Mutating a nanobody against UPF0102 protein A2341_10860

The target was the bacterial UPF0102 protein A2341_10860: MRETTTRRGQRAESLAATYLEGLGYRIVARNFHARGGEIDIIAFDGEVLCFVEVRSRQGVKFGTPLETIDRRKIRRVATAARSYLEKLERPWPRMRFDAVGIVMSVPPNIELVRDAFEAG

The starting nanobody, numbered sequentially like the target, was: QVQLQESGGGLVQAGGSLRLSCAASGGTSRINVMGWFRQAPGKEREFVAASIKLIDYNYYADSVRGRFTISRDNAKNTVYLEMNSLKPEDTAVYYCAARRGFSLPGFGPEQFEFWGQGTQVTVSS

Computed backbone of the complex, before any changes:
């Protein structure tokens, strides 16, 4: 049975969440939406608040899922991050932008890149 | 290489105001976080304020919140620190600091890659 794009994305996010929890991250939100942006996973790595983008692709292909995070996606994540920060009772935690890349092979190949977004 | 140049320091009476400027030059396109530290004689360099361009977010040390305002002019690659209601305790050398990337995982000096020469602010009672 062929998985829909939406169900595949939900499965990839669940894999990323499990993977991050295994590294000691504490997940505080998933699929956070704000006007003009979204963030797949919001989690703490110790005291650092991390905004995490999850990318996936099927099987072995050219490049990696994390090959490019384009300017438009960066802006959408930033918009949502600002919205999340404005809602916190405790202002201004330490923050980082991370990415998780998943090749949906059997078994899945999962890669975390901390501080993944560069100004460019 | 990125270079930072501060200006605007000086002597002011308690209760007064000053505006510091920091102009960045060189390969500034990757600079996303700019901010201010200060160092009083005999003390460690301490965080004052930072501005994160990507998310348009400003953060202040508790000791200056409500009195100091950080702002940016992105066209000039310049950050400002407007200091109001100055106290003798604000007397210090003020340093501009900057880093590449979008993250600010901490507020210690080790988080910042580029530094200015510093500008003296003296607040007399």
């Amino acid at each position: 049975m062929r998985e829909t794009t939406t169900r595949r994305g939900q499965r990839a996010e669940s894999l990323a969440a499990t993977y991050l929890e295994g590294l000691g991250y504490r997940i505080v939100a998933r699929n956070f939406h704000a006007r003009g942006g979204e963030i797949d996973i919001i989690a703490f790595d110790g005291e650092v608040l991390c905004f995490v983008e999850v990318r996936s692709r099927q099987g072995v292909k050219f490049g990696t899922p994390l090959e490019t995070i384009d300017r438009r996606k960066i802006r959408r994540v930033a918009t949502a991050a600002r919205s999340y920060l404005e809602k916190l009772e405790r202002p201004w935690p330490r923050m980082r932008f991370d990415a998780v890349g998943i090749v949906m092979s059997v078994p899945p190949n999962i890669e975390l890149v901390r501080d993944a977004f560069e100004a460019g | 290489q990125v270079q930072l140049q501060e200006s605007g320091g000086g002597l002011v009476q308690a209760g007064g105001s000053l505006r510091l400027s920091c102009a960045a030059s060189g390969g500034t396109s990757r600079i996303n976080v700019m901010g201010w530290f200060r160092q009083a004689p005999g003390k460690e360099r301490e965080f004052v304020a930072a501005s994160i361009k990507l998310i348009d977010y400003n953060y202040y040390a508790d000791s200056v919140r409500g009195r100091f305002t950080i702002s940016r002019d992105n066209a000039k690659n310049t950050v400002y620190l407007e200091m109001n209601s100055l106290k003798p305790e604000d007397t210090a050398v003020y340093y501009c600091a900057a880093r590449r990337g979008f993250s600010l995982p901490g507020f210690g000096p080790e988080q910042f890659e580029f530094w200015g020469q510093g500008t003296q602010v003296t607040v007399s009672s």

All structures and outcomes here were computed by a model, and none was measured in an assay.

The Y57E mutant's predicted affinity was far lower than the starting design's. In the binder's CDR2, Tyr57 had rested against the target's Leu85 and Met95 and hydrogen-bonded to the backbone of Trp92. The mutant could not be placed reliably, plausibly because a charged glutamate was a poor substitute for a ring on this nonpolar patch.

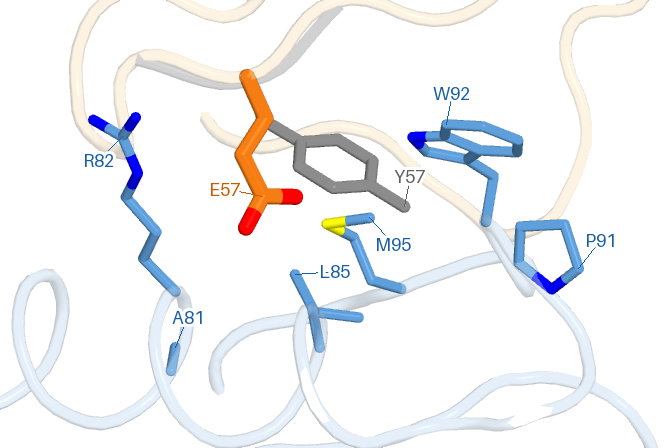
Y57E, overlaid on the earlier pose near the target's Leu85, Trp92 and Met95, with the old side chain gray, the new one orange and target residues blue. The close-ups each come from a single predicted structure, whose polar contacts are dashed; the text goes by what most predictions agree on, which may be fewer bonds.

Carrying S103Q, the binder was predicted to bind worse than the starting design. Ser103, in CDR3, had lain against the target's Arg96 and hydrogen-bonded to Asp115 and the Phe97 backbone. The mutant's pose was uncertain, but glutamine may have been too long for a site so close to the target's strand.

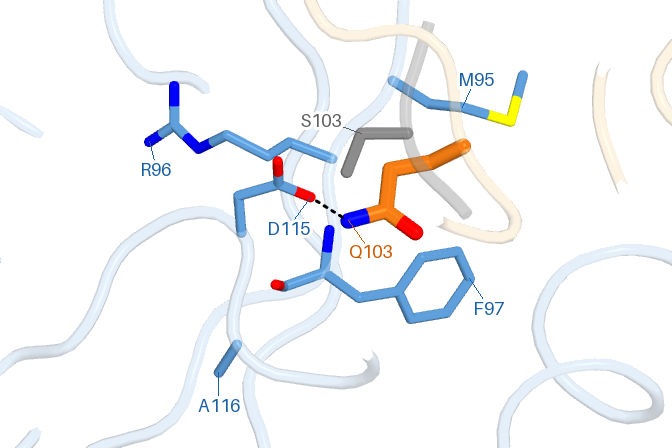
S103Q beside the target's Arg96, Phe97 and Asp115.

By the model's reckoning, Y57T made a far weaker binder than the starting design, again without a dependable pose. Threonine kept a hydroxyl and added no charge, but probably could not reach across the target's Leu85 and Met95 as the ring had.

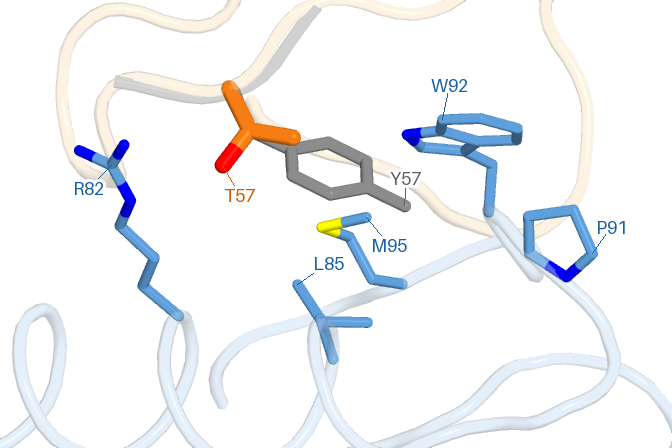
Y57T, overlaid on the earlier pose near the target's Leu85, Trp92 and Met95.

In this model, F102V/P105D left the binder far better at binding than the starting design. In CDR3, Phe102 had touched the target's Ile74, Phe97, Phe117, Glu118 and Ala119, and the smaller valine kept Phe117 and Glu118. Pro105 had only grazed the target, whereas aspartate formed a salt bridge with its Arg94. The binder's Gly106 also gained a backbone hydrogen bond with the target's Pro93, while Ile52 and Tyr57 left the target's Met95 and Tyr57 lost its bond to Trp92. The charge pair and backbone bond may have outweighed these losses, though neither mutation could be credited alone. Both were carried forward.

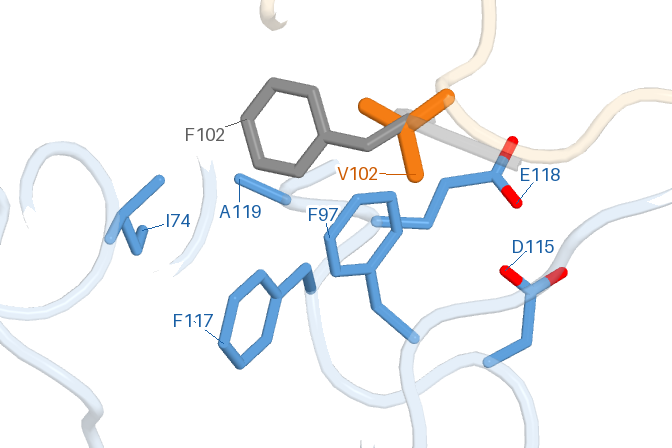
F102V near the target's Ile74, Phe97, Phe117 and Glu118.

The predicted effect of R30Q, judged against the best design so far, was an improvement. In CDR1, Arg30 had brushed the target's Gly120, and glutamine brushed Ala119 and Gly120. Such faint contacts did not explain the gain. R30Q was kept.

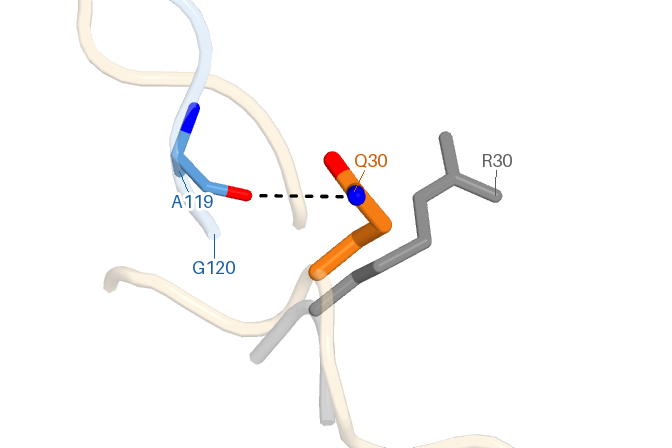
R30Q near the target's Ala119 and Gly120.

The D105G mutant's modelled affinity was far lower than that of the best design so far, and no reliable pose emerged. Glycine removed the carboxylate that had paired with the target's Arg94 and may also have loosened the loop. This suggested that the aspartate mattered in its own right.

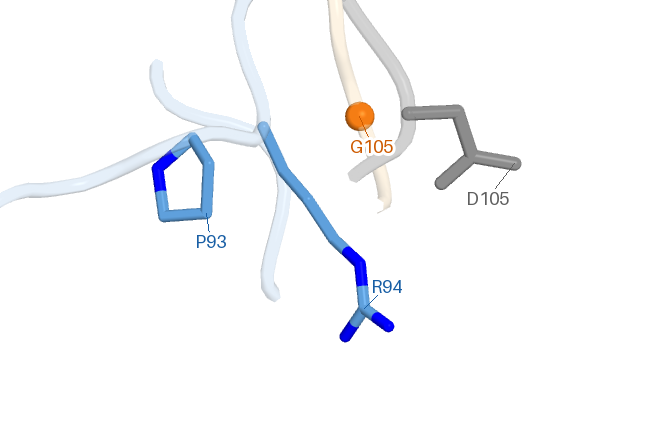
D105G, overlaid on the earlier pose beside the target's Pro93 and Arg94.

With L54A/L104I, the binder was expected to bind worse than the best design so far. Leu54, in CDR2, had sat against the target's Ala78 and Phe97, but alanine only skimmed Ala78. In CDR3, isoleucine preserved Leu104's contacts with the target's Pro93 and Met95, including the backbone hydrogen bond to Met95. Lost nonpolar contact at position 54 was the likelier cause, but the mutations were not tested separately.

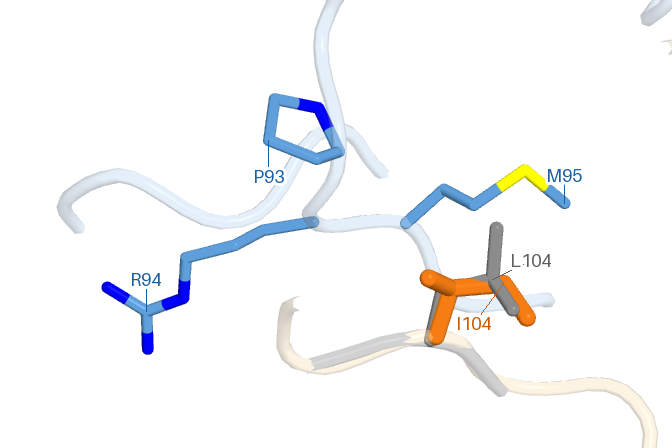
L104I beside the target's Pro93, Arg94 and Met95.

The model reckoned N32H a weaker binder than the best design so far. Asn32, in CDR1, had lightly touched the target's Ala119, and histidine made no consistent contact. The ring may have fitted less well, though so small a change in contact left the reason unclear.

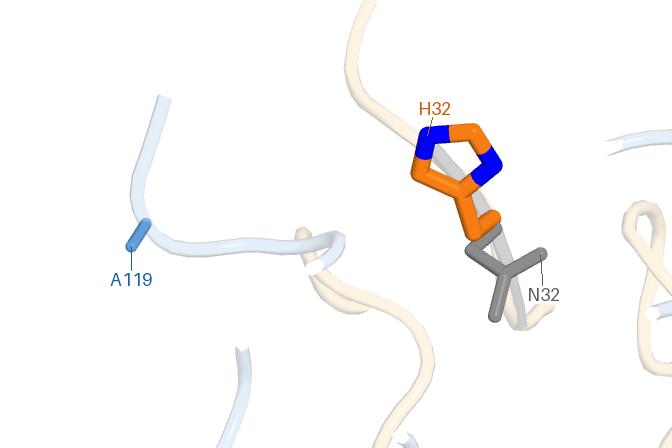
N32H near the target's Ala119.

In the model, I55S appeared to leave the binder far worse at binding than the best design so far. Ile55, in CDR2, had nestled between Ala78 on the target's helix and Met95 and Phe97 on its strand. The mutant could not be positioned with confidence, presumably because a small, polar serine left this hydrophobic site unfilled.

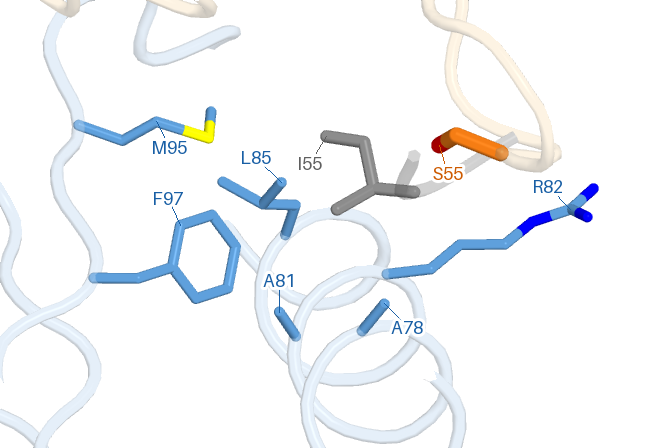
I55S, overlaid on the earlier pose among the target's Ala78, Met95 and Phe97.

The computed effect of Y57E, now made in the best design so far, was a large reduction in binding, with no trustworthy pose. Tyr57 had by then shifted to lie along the target's Leu85 and Glu86. Glutamate might have been repelled by Glu86, but loss of the broad ring better fitted all the results at this position.

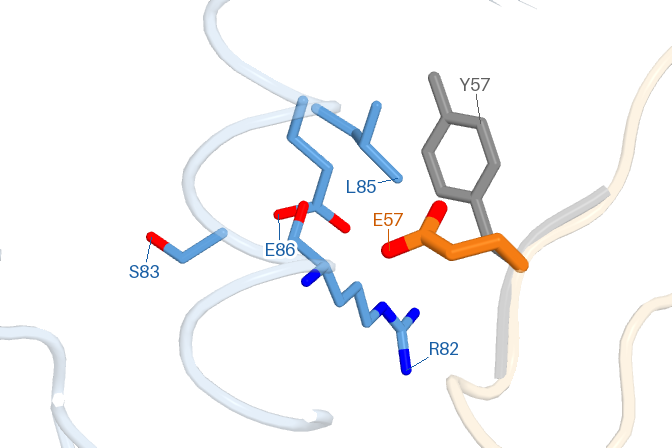
Y57E, overlaid on the earlier pose near the target's Leu85 and Glu86.

Seemingly, the G106A mutant's predicted affinity was far below that of the best design so far. Gly106's backbone hydrogen bond to the target's Pro93 disappeared, and alanine merely grazed Arg94. The binder's Ile52 and Tyr57 regained their starting contacts with the target's Met95, and Tyr57 its bond to Trp92. However, Leu54 came away from the target's Phe97, Tyr57 from Glu86, and Leu104 lost its packing against Met95. Glycine allows backbone angles that other residues resist, and CDR3 may have needed that freedom.

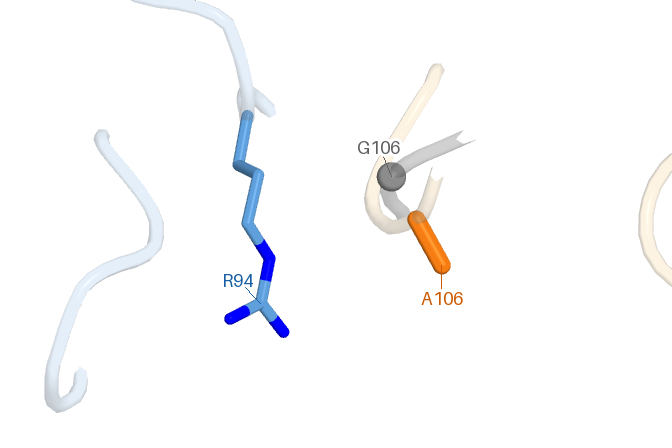
G106A near the target's Arg94, with the old binder overlaid on the new pose.

Carrying Y59H, the binder was predicted to bind far worse than the best design so far. Tyr59, in the CDR2 region, had covered the target's Pro91, Trp92 and Pro93 and hydrogen-bonded to the Trp92 backbone. Histidine retained only the Pro91 contact. Aromatic rings pack well against proline, and the smaller, more polar histidine probably lacked the reach to cover this loop and make the bond.

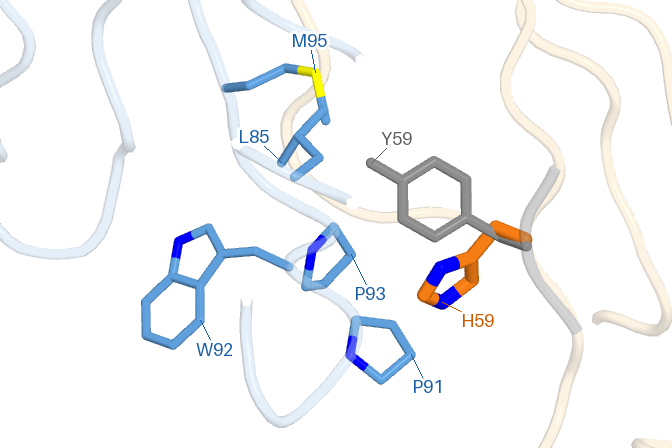
Y59H beside the target's Pro91, Trp92 and Pro93.

By the model's reckoning, S103A gave a stronger binder than the best design so far. Ser103 no longer made its original hydrogen bonds and simply lay against the target's Arg96, as alanine did too. The binder's Val102 lost contact with the target's Phe117. The contacts showed no clear gain, but shedding an unpaired hydroxyl while staying small may have helped. S103A was carried forward.

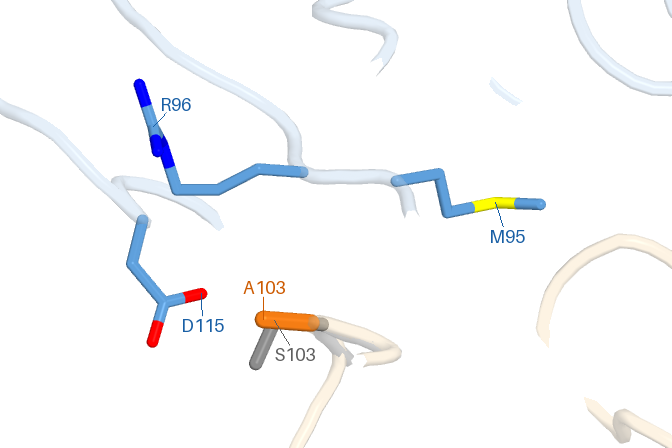
S103A near the target's Met95, Arg96 and Asp115.

In this model, L104P left the binder far worse at binding than the best design so far. Leu104 had rested on the target's Met95 and shared a backbone hydrogen bond with it, whereas proline only brushed Arg94 and Met95. The binder's Ala103 also lost the target's Arg96, and Gly106 its bond to Pro93. Proline has no backbone NH and restricts the chain, which probably broke CDR3's pairing with the strand.

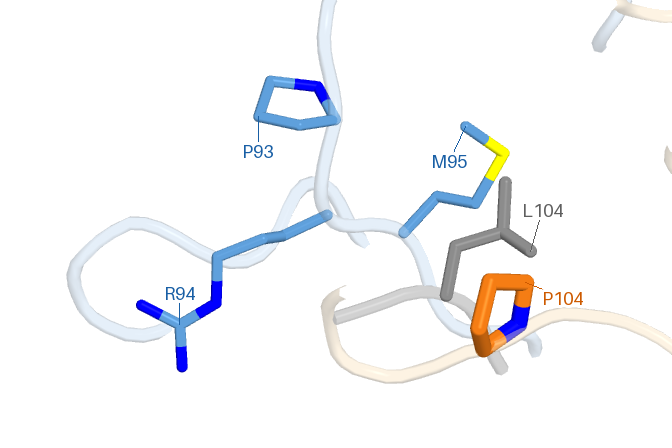
L104P beside the target's Pro93, Arg94 and Met95.

The predicted effect of A103S/D105L, judged against the best design so far, was a large reduction in binding. Serine kept alanine's contact with the target's Arg96. Leucine gave up the salt bridge to the target's Arg94 and leaned on its Val48, while the binder's Leu104 gained contact with the target's Pro93. Serine had already fared worse than alanine, so both mutations may have contributed, with the lost charge pair plausibly costing more.

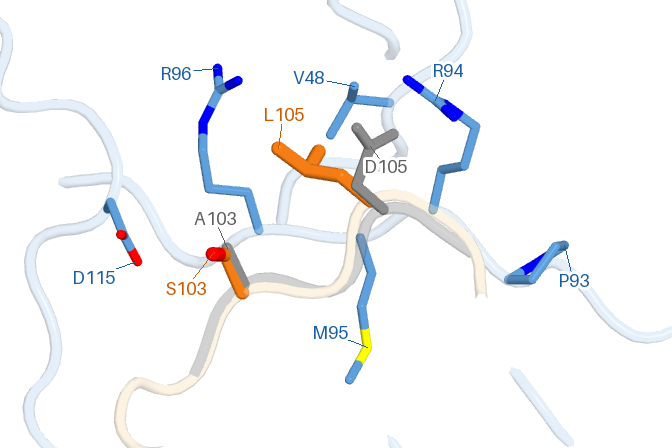
A103S/D105L near the target's Val48, Arg94 and Arg96.

The best design overall carried R30Q/F102V/S103A/P105D, had a confidently modelled interface, and was predicted to bind far better than the starting nanobody.

Its sequence was: QVQLQESGGGLVQAGGSLRLSCAASGGTSQINVMGWFRQAPGKEREFVAASIKLIDYNYYADSVRGRFTISRDNAKNTVYLEMNSLKPEDTAVYYCAARRGVALDGFGPEQFEFWGQGTQVTVSS

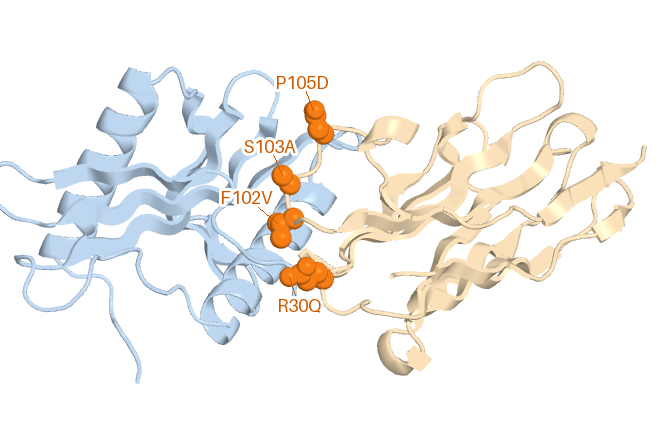
The final complex, with the target pale blue, the binder pale orange and the side chains changed from the start as orange spheres.

For this target, the predictions favored a CDR3 laid closely along the stretch from Pro93 to Phe97. That meant a small alanine at binder position 103 against the target's Arg96, a backbone at 104 free to hydrogen-bond with Met95, an aspartate at 105 facing Arg94, and a glycine at 106 bonding to Pro93. Valine served at 102, although it was never tested alone.

In CDR2, they favored large nonpolar side chains at binder position 55 and probably 54, over the target's Ala78 and Phe97, with tyrosines at 57 against Leu85 and at 59 across Pro91 to Pro93. The binder's Asp56 formed a salt bridge with the target's Arg82 in both the starting and final designs but was never varied. In CDR1, glutamine at 30 and asparagine at 32 were preferred for unclear reasons. The changes to avoid, by these predictions, were smaller or more polar replacements for the CDR2 hydrophobic and aromatic residues, bulk at 103, proline at 104, loss of the charge at 105, and even a methyl group at 106.